User: How does this starting nanobody sit on its target, the N-terminal domain of an Actinomycetaceae ATP synthase F1 delta/epsilon subunit?

Target: MLDVNVVSRTESIWSGTASLVAAPSIDGEIGILPGRQPLLAAMARGTVRVKNGDSLVKEVKVLRGLISVDSDMVTILIDELDKN

Nanobody: QVQLQESGGGLVQAGGSLRLSCAASGNTSSINIMGWYRQAPGKEREFVAGIHRSLTAYADSVKGRFTISRDNAKNTVYLQMNSLKPEDTAVYYCAAYDRSLPKAYWGQGTQVTVSS

Computed backbone of the complex, before any changes:
Amino acid sequence: MLDVNVVSRTESIWSGTASLVAAPSIDGEIGILPGRQPLLAAMARGTVRVKNGDSLVKEVKVLRGLISVDSDMVTILIDELDKN
Amino acid sequence: QVQLQESGGGLVQAGGSLRLSCAASGNTSSINIMGWYRQAPGKEREFVAGIHRSLTAYADSVKGRFTISRDNAKNTVYLQMNSLKPEDTAVYYCAAYDRSLPKAYWGQGTQVTVSS
């Protein structure tokens, strides 16, 4: 299982466990499963989706941010939410 | 609690270089991601560069010109800025993420001014 933390510049937005995180990177959408090699990537405008099995657990629309993966810990650092 | 202190800013001519430093102090044992943001006058703060262990990420506008590095023993992150342009003029902020509290920390900023 992934341990996921979604934080803004000022506060924690959400945390929990997941089987899959999909995120929009500047180089295209990326999917993160348990066992993923370490990753650090800049996020593009789009939607972060956190899933547990078939269930969508959290969805966050972001304008810019950073995603980090290490040892099944996923950190989503949001610079700006997409309010649209 | 974590305090971040930026240094190394200043006035430089276009094409020049600066090296920024950001030292983290306090309870730093859980700091795992550090990076740099900048804010130009009248604009939103934007991501510049980040580092996690040996992995780095850069904004497209600075790739090839800026290099982020980290001295883990000193809990210090550096930003080497080469080939500076007037559009790089901004206040540069250091950021650090403490995963044990899930909280981000910010420095007070250091001014970089690039004259043409």

Advisor: All structures and binding effects here are model predictions, and experiments might disagree. Numbering runs sequentially along each chain, without an antibody scheme.

The binder lies across the target's strands. Its CDR2 covers target P38 through A41, with H52 hydrogen-bonding to S68 and R53 forming a salt bridge with D70. Binder I33 and Y97 share target T75 and L77, while framework residues F47 and W106 meet target L66 and R9, respectively.

User: With that as the incumbent, what does G50D do beside CDR2?

Advisor: Predicted affinity decreases sharply, and the candidate has no reliable pose. Binder G50 only grazes target L40; aspartate probably forces bulk and charge into a tight, nonpolar space.

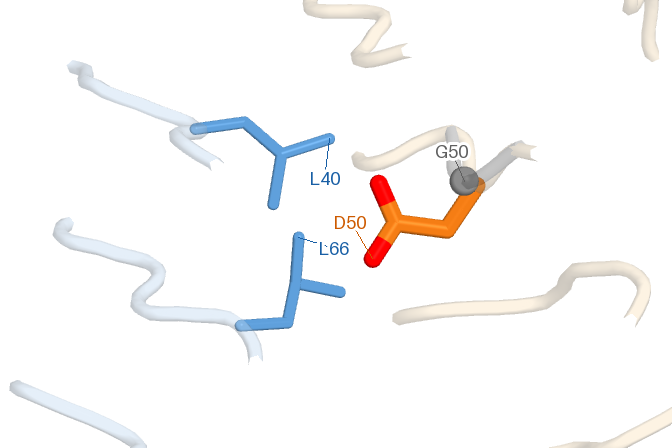
G50D is overlaid on the earlier pose near target L40 and L66, with the old side chain gray, the new orange and target residues blue. Only one of the repeated predictions is pictured each time, with dashes for its possible hydrogen bonds; only those that persist from model to model count as bonds in the text.

User: What about P102T in CDR3?

Advisor: It scores level with the incumbent. Proline rests against target N5, whereas threonine merely brushes N5, V7 and S12, so the proline contact seems dispensable.

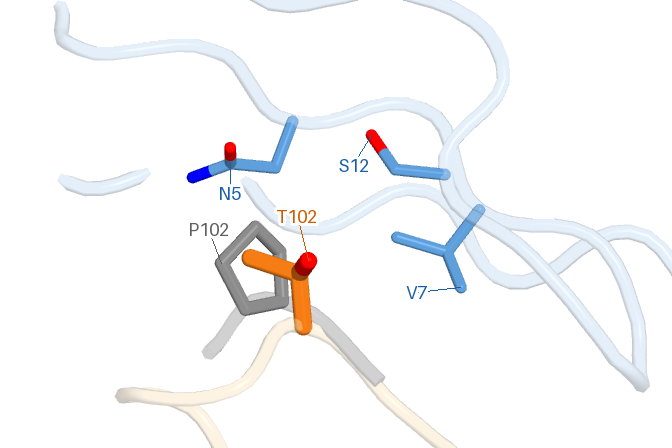
P102T is shown with target N5, V7 and S12.

User: And T56V in CDR2?

Advisor: Predicted affinity holds steady. Both side chains skim target L40, apparently too lightly for a hydroxyl-to-methyl swap to matter. A new backbone hydrogen bond from binder F47 to target D79 brings no evident benefit.

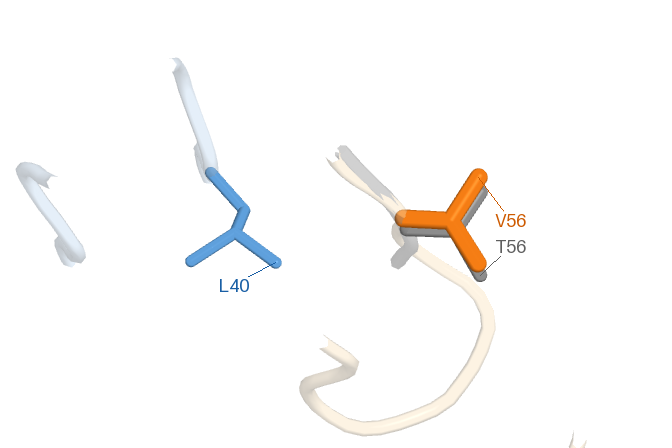
T56V appears beside target L40.

User: How does I51V, also in CDR2, compare?

Advisor: The score is essentially unchanged. Either residue makes only glancing contact with target L40, so trimming a carbon likely removes little from the interface.

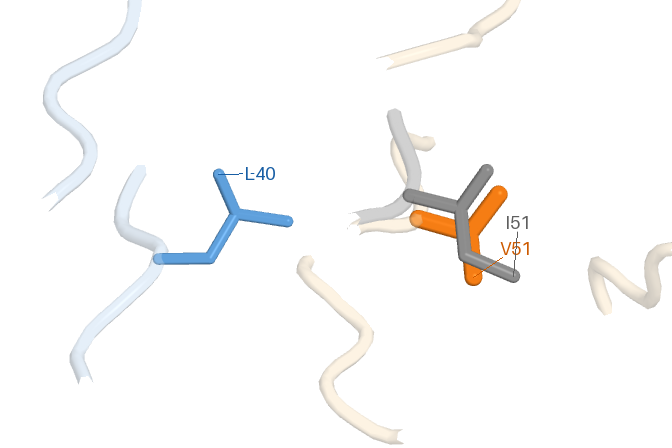
I51V is drawn near target L40.

User: What happens with P102R?

Advisor: Predicted affinity increases, making this the incumbent. Arginine keeps the contact with target N5 and adds a salt bridge to D3, while binder R45 settles against target D79. Length and positive charge may supply what threonine cannot.

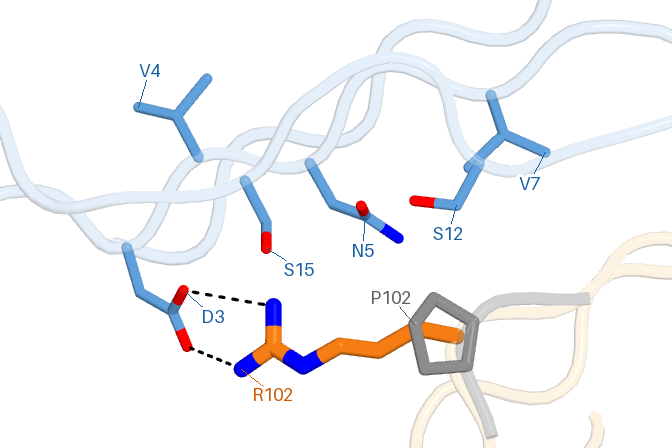
P102R is shown among target D3, N5 and S15.

User: On that background, what does L55E do in CDR2?

Advisor: It scores below the incumbent. Leucine spans target P38, L39 and L40, but glutamate retains only P38, and binder R102 loses its salt bridge. A carboxylate probably suits this nonpolar stretch poorly.

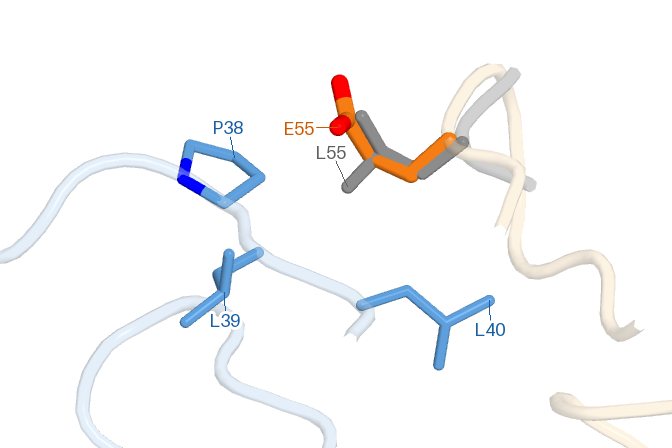
L55E appears with target P38, L39 and L40.

User: What about I33S in CDR1?

Advisor: Predicted affinity decreases. Isoleucine nestles against target S68, T75 and L77, whereas serine holds no lasting contact, and binder H52 loses its hydrogen bond to S68. Serine seems too small and polar to fill the space.

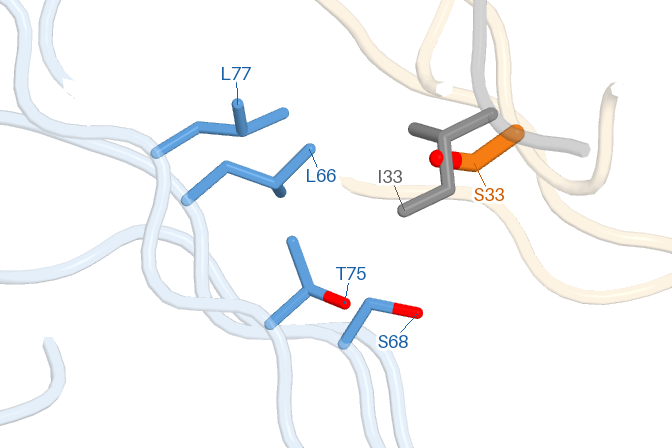
I33S is drawn with target S68, T75 and L77.

User: And Y97E in CDR3?

Advisor: This candidate also scores below the incumbent. Glutamate keeps target T75 and hydrogen-bonds to N5, but gives up the ring's contacts with V7 and L77. Binder H52 and W106 lose hydrogen bonds, while R45 and R99 gain polar contacts. Those gains apparently cannot replace aromatic cover over a hydrophobic patch.

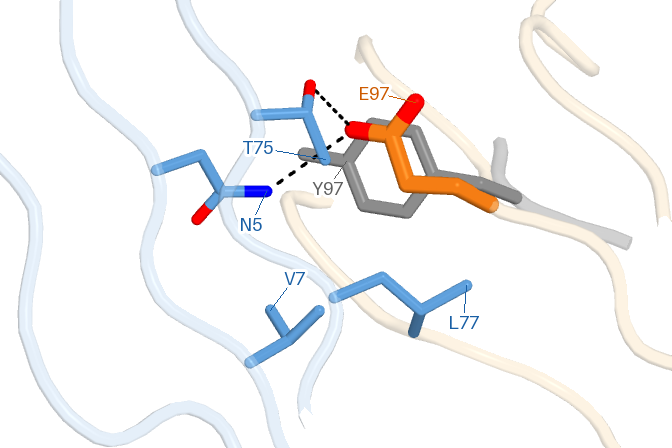
Y97E is shown against target N5, V7, T75 and L77.

User: How does H52N/A57L fare in CDR2?

Advisor: It scores above the incumbent and replaces it. Asparagine keeps target L40 and the S68 hydrogen bond, leaves D70, and bonds to the L39 backbone. Leucine extends alanine's contact with L40 and A41 to A42, which binder F47 releases. Binder Y37 and R45 gain hydrogen bonds to target D79 and R9, respectively.

Neither mutation can take sole credit. Binder R102 also loses its D3 salt bridge, so that pairing looks optional.

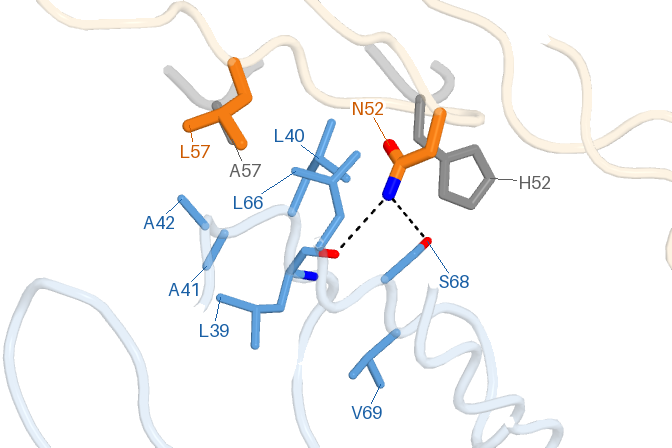
H52N/A57L appears with target L39, L40, A41, A42 and S68.

User: What does A104M in CDR3 do next?

Advisor: Predicted affinity increases, and the mutation is carried forward. Alanine hardly reaches target S8 and R9, while methionine lies against R9, plausibly along its hydrocarbon stem. Neighboring contacts shift too and may contribute: binder Y97 takes over hydrogen bonding to target N5 from R102, and binder R99 bonds to target T75 and the D3 backbone.

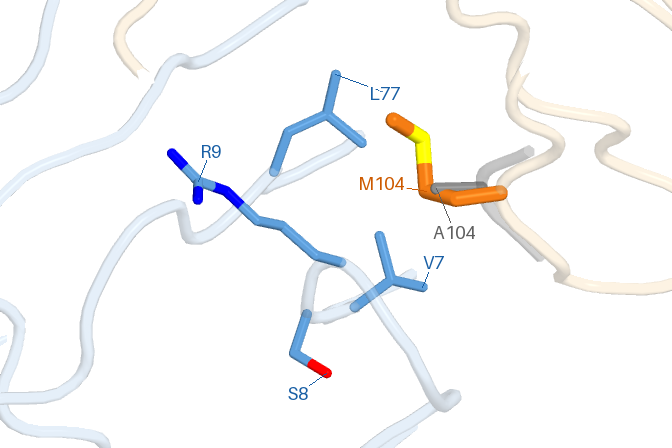
A104M is drawn beside target S8 and R9.

User: What about L57A/R99H, in CDR2 and CDR3?

Advisor: The pair scores below the incumbent. Alanine gives up target A42. Histidine keeps M73 but drops arginine's polar contacts with D3 and T75. Hydrogen bonds also disappear at binder Y37, R45 and Y97, though others form. Either mutation could be responsible.

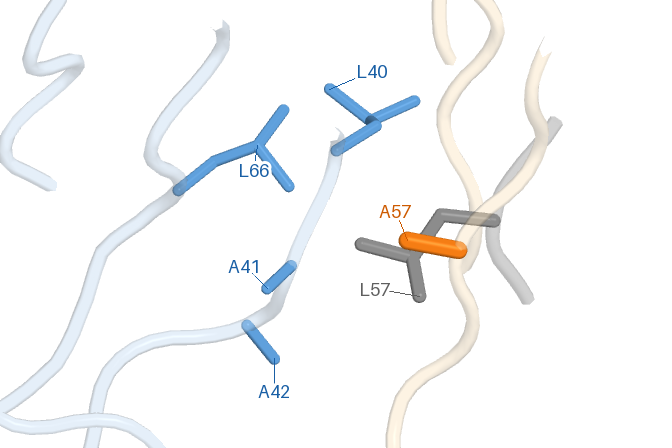
L57A is shown with target L40, A41 and A42.

User: And L55T?

Advisor: Predicted affinity decreases. Threonine retains target L39 and L40 but misses P38, probably because it is shorter. Binder N52 also slips off L40, and Y37 and Y97 lose hydrogen bonds.

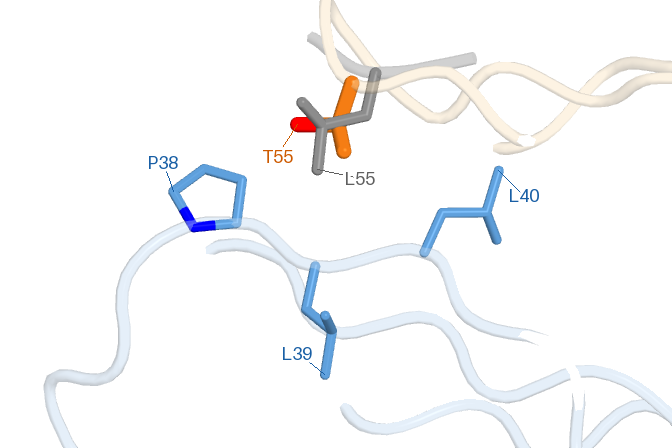
L55T appears beside target P38, L39 and L40.

User: How does R99Y compare?

Advisor: It roughly ties the incumbent. Tyrosine stays against target M73 but loses the D3 salt bridge and the hydrogen bonds to D3 and T75, suggesting these add little overall. That casts suspicion on L57A in the earlier pair, without isolating it.

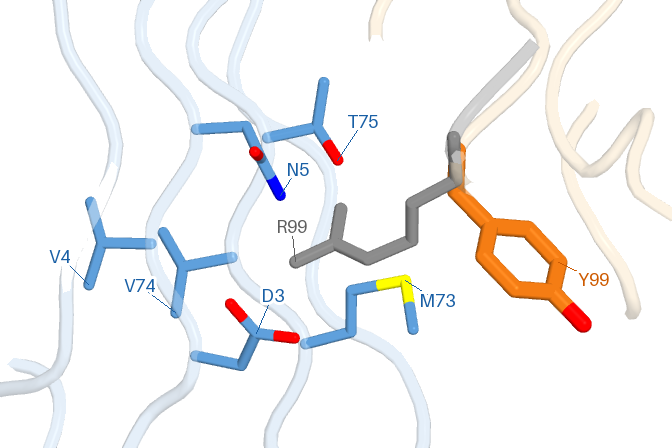
R99Y is drawn with target D3, M73 and T75.

User: What about R99W?

Advisor: Predicted affinity stays about the same. Tryptophan spreads over target D3 through N5 and M73 through T75, and its backbone hydrogen-bonds to N5. This broader coverage may simply offset the loss of arginine's polar contacts.

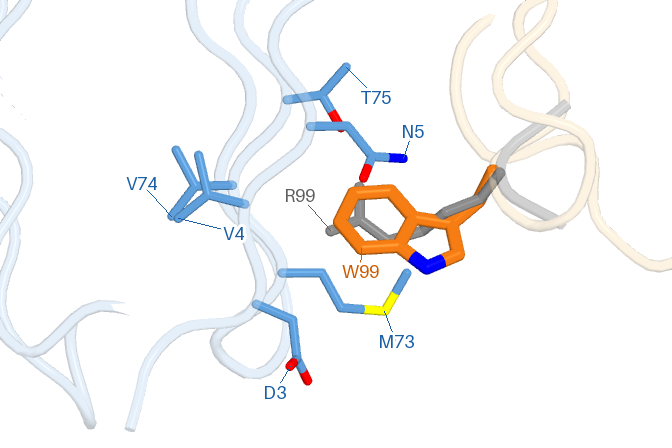
R99W is shown with target D3, V4, N5, M73, V74 and T75.

User: What does L55M do?

Advisor: The score hardly moves. Methionine loses target L40 but keeps P38 and L39. Glutamate and threonine each lose one of that pair, so touching both may be what matters.

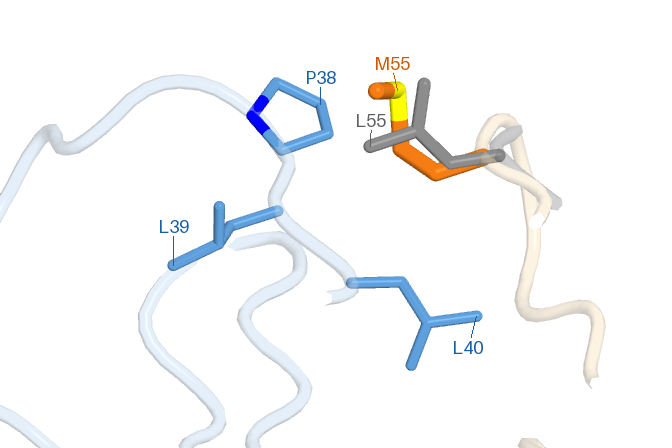
L55M appears against target P38, L39 and L40.

User: And N52M?

Advisor: It scores on a par with the incumbent. Methionine trades asparagine's hydrogen bonds and its contact with target L40 for packing against S68 and D70. Binder I33 loses its contacts, while R53 gains target P38 and M104 gains L77. Perhaps this repacking compensates in a way the I33S candidate cannot.

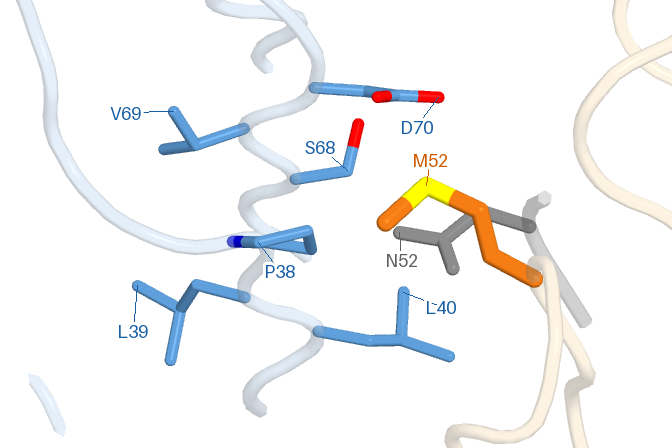
N52M is drawn with target L39, L40, S68 and D70.

User: How does L55Q/Y97F fare?

Advisor: Predicted affinity is little changed. Glutamine covers target P38 through L40 as leucine does, suggesting that neutral polarity is acceptable there. Phenylalanine loses the N5 hydrogen bond but still lies against N5, V7, T75 and L77, so the ring seems more important than the hydroxyl. The mutations could, however, mask each other's effects.

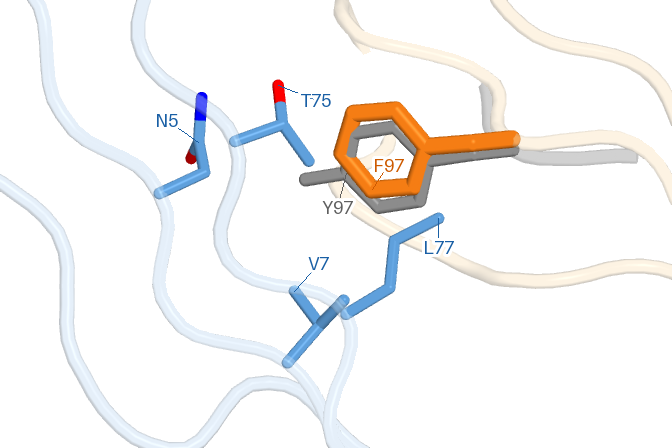
Y97F is shown with target N5, V7, T75 and L77.

User: What about S54R in CDR2?

Advisor: It scores much like the incumbent. Arginine turns serine's faint contact with target P38 into a fuller one, but the contacts do not explain why that brings no gain.

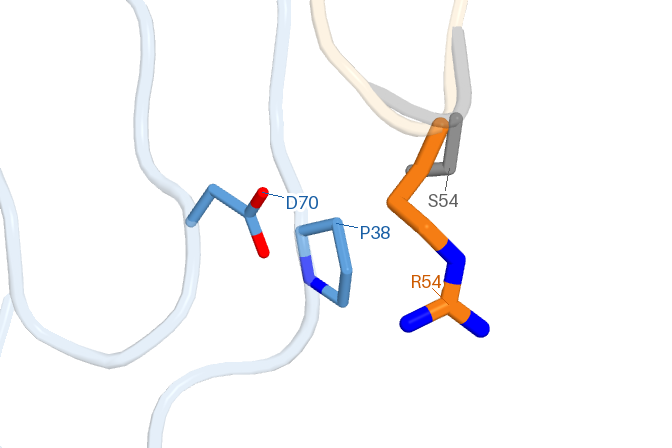
S54R appears near target P38 and D70.

User: Which design comes out best overall?

Advisor: The incumbent carrying H52N/A57L/P102R/A104M scores far above the start, with a confidently predicted interface. Its R102 now rests against target N5 and hydrogen-bonds to S15.

Final sequence: QVQLQESGGGLVQAGGSLRLSCAASGNTSSINIMGWYRQAPGKEREFVAGINRSLTLYADSVKGRFTISRDNAKNTVYLQMNSLKPEDTAVYYCAAYDRSLRKMYWGQGTQVTVSS

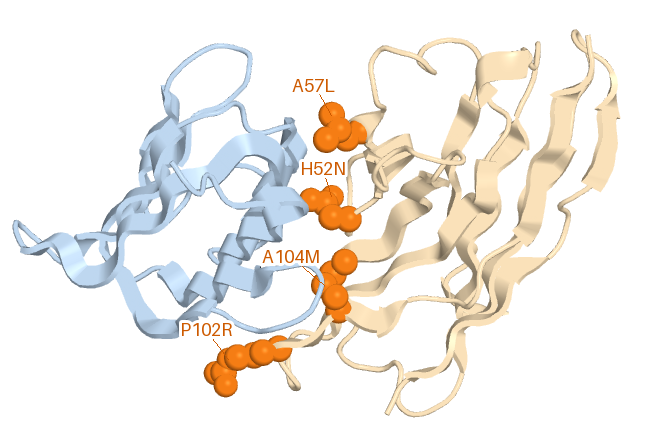
The final complex shows the target in pale blue and the binder in pale orange, with side chains that differ from the start as orange spheres.

User: So what does this target want from a binder?

Advisor: The predictions favor covering its nonpolar surfaces. That means an aromatic ring at binder position 97 over target V7, T75 and L77, with isoleucine rather than serine at 33 alongside. Position 55 suits an uncharged side chain reaching both target P38 and L39, such as leucine or methionine. Leucine at 57, over target L40 through A42, is favored together with asparagine at 52, though methionine also serves at 52.

Toward the edges, the predictions prefer arginine at binder 102 near target N5 and methionine at 104 against target R9. Position 99 accepts arginine, tyrosine or tryptophan against target M73, and conservative changes at 51 and 56 make little difference.

They favor keeping glycine at binder 50, where aspartate is especially damaging, and avoiding glutamate at 55 or 97 and short polar side chains at 33 or 55.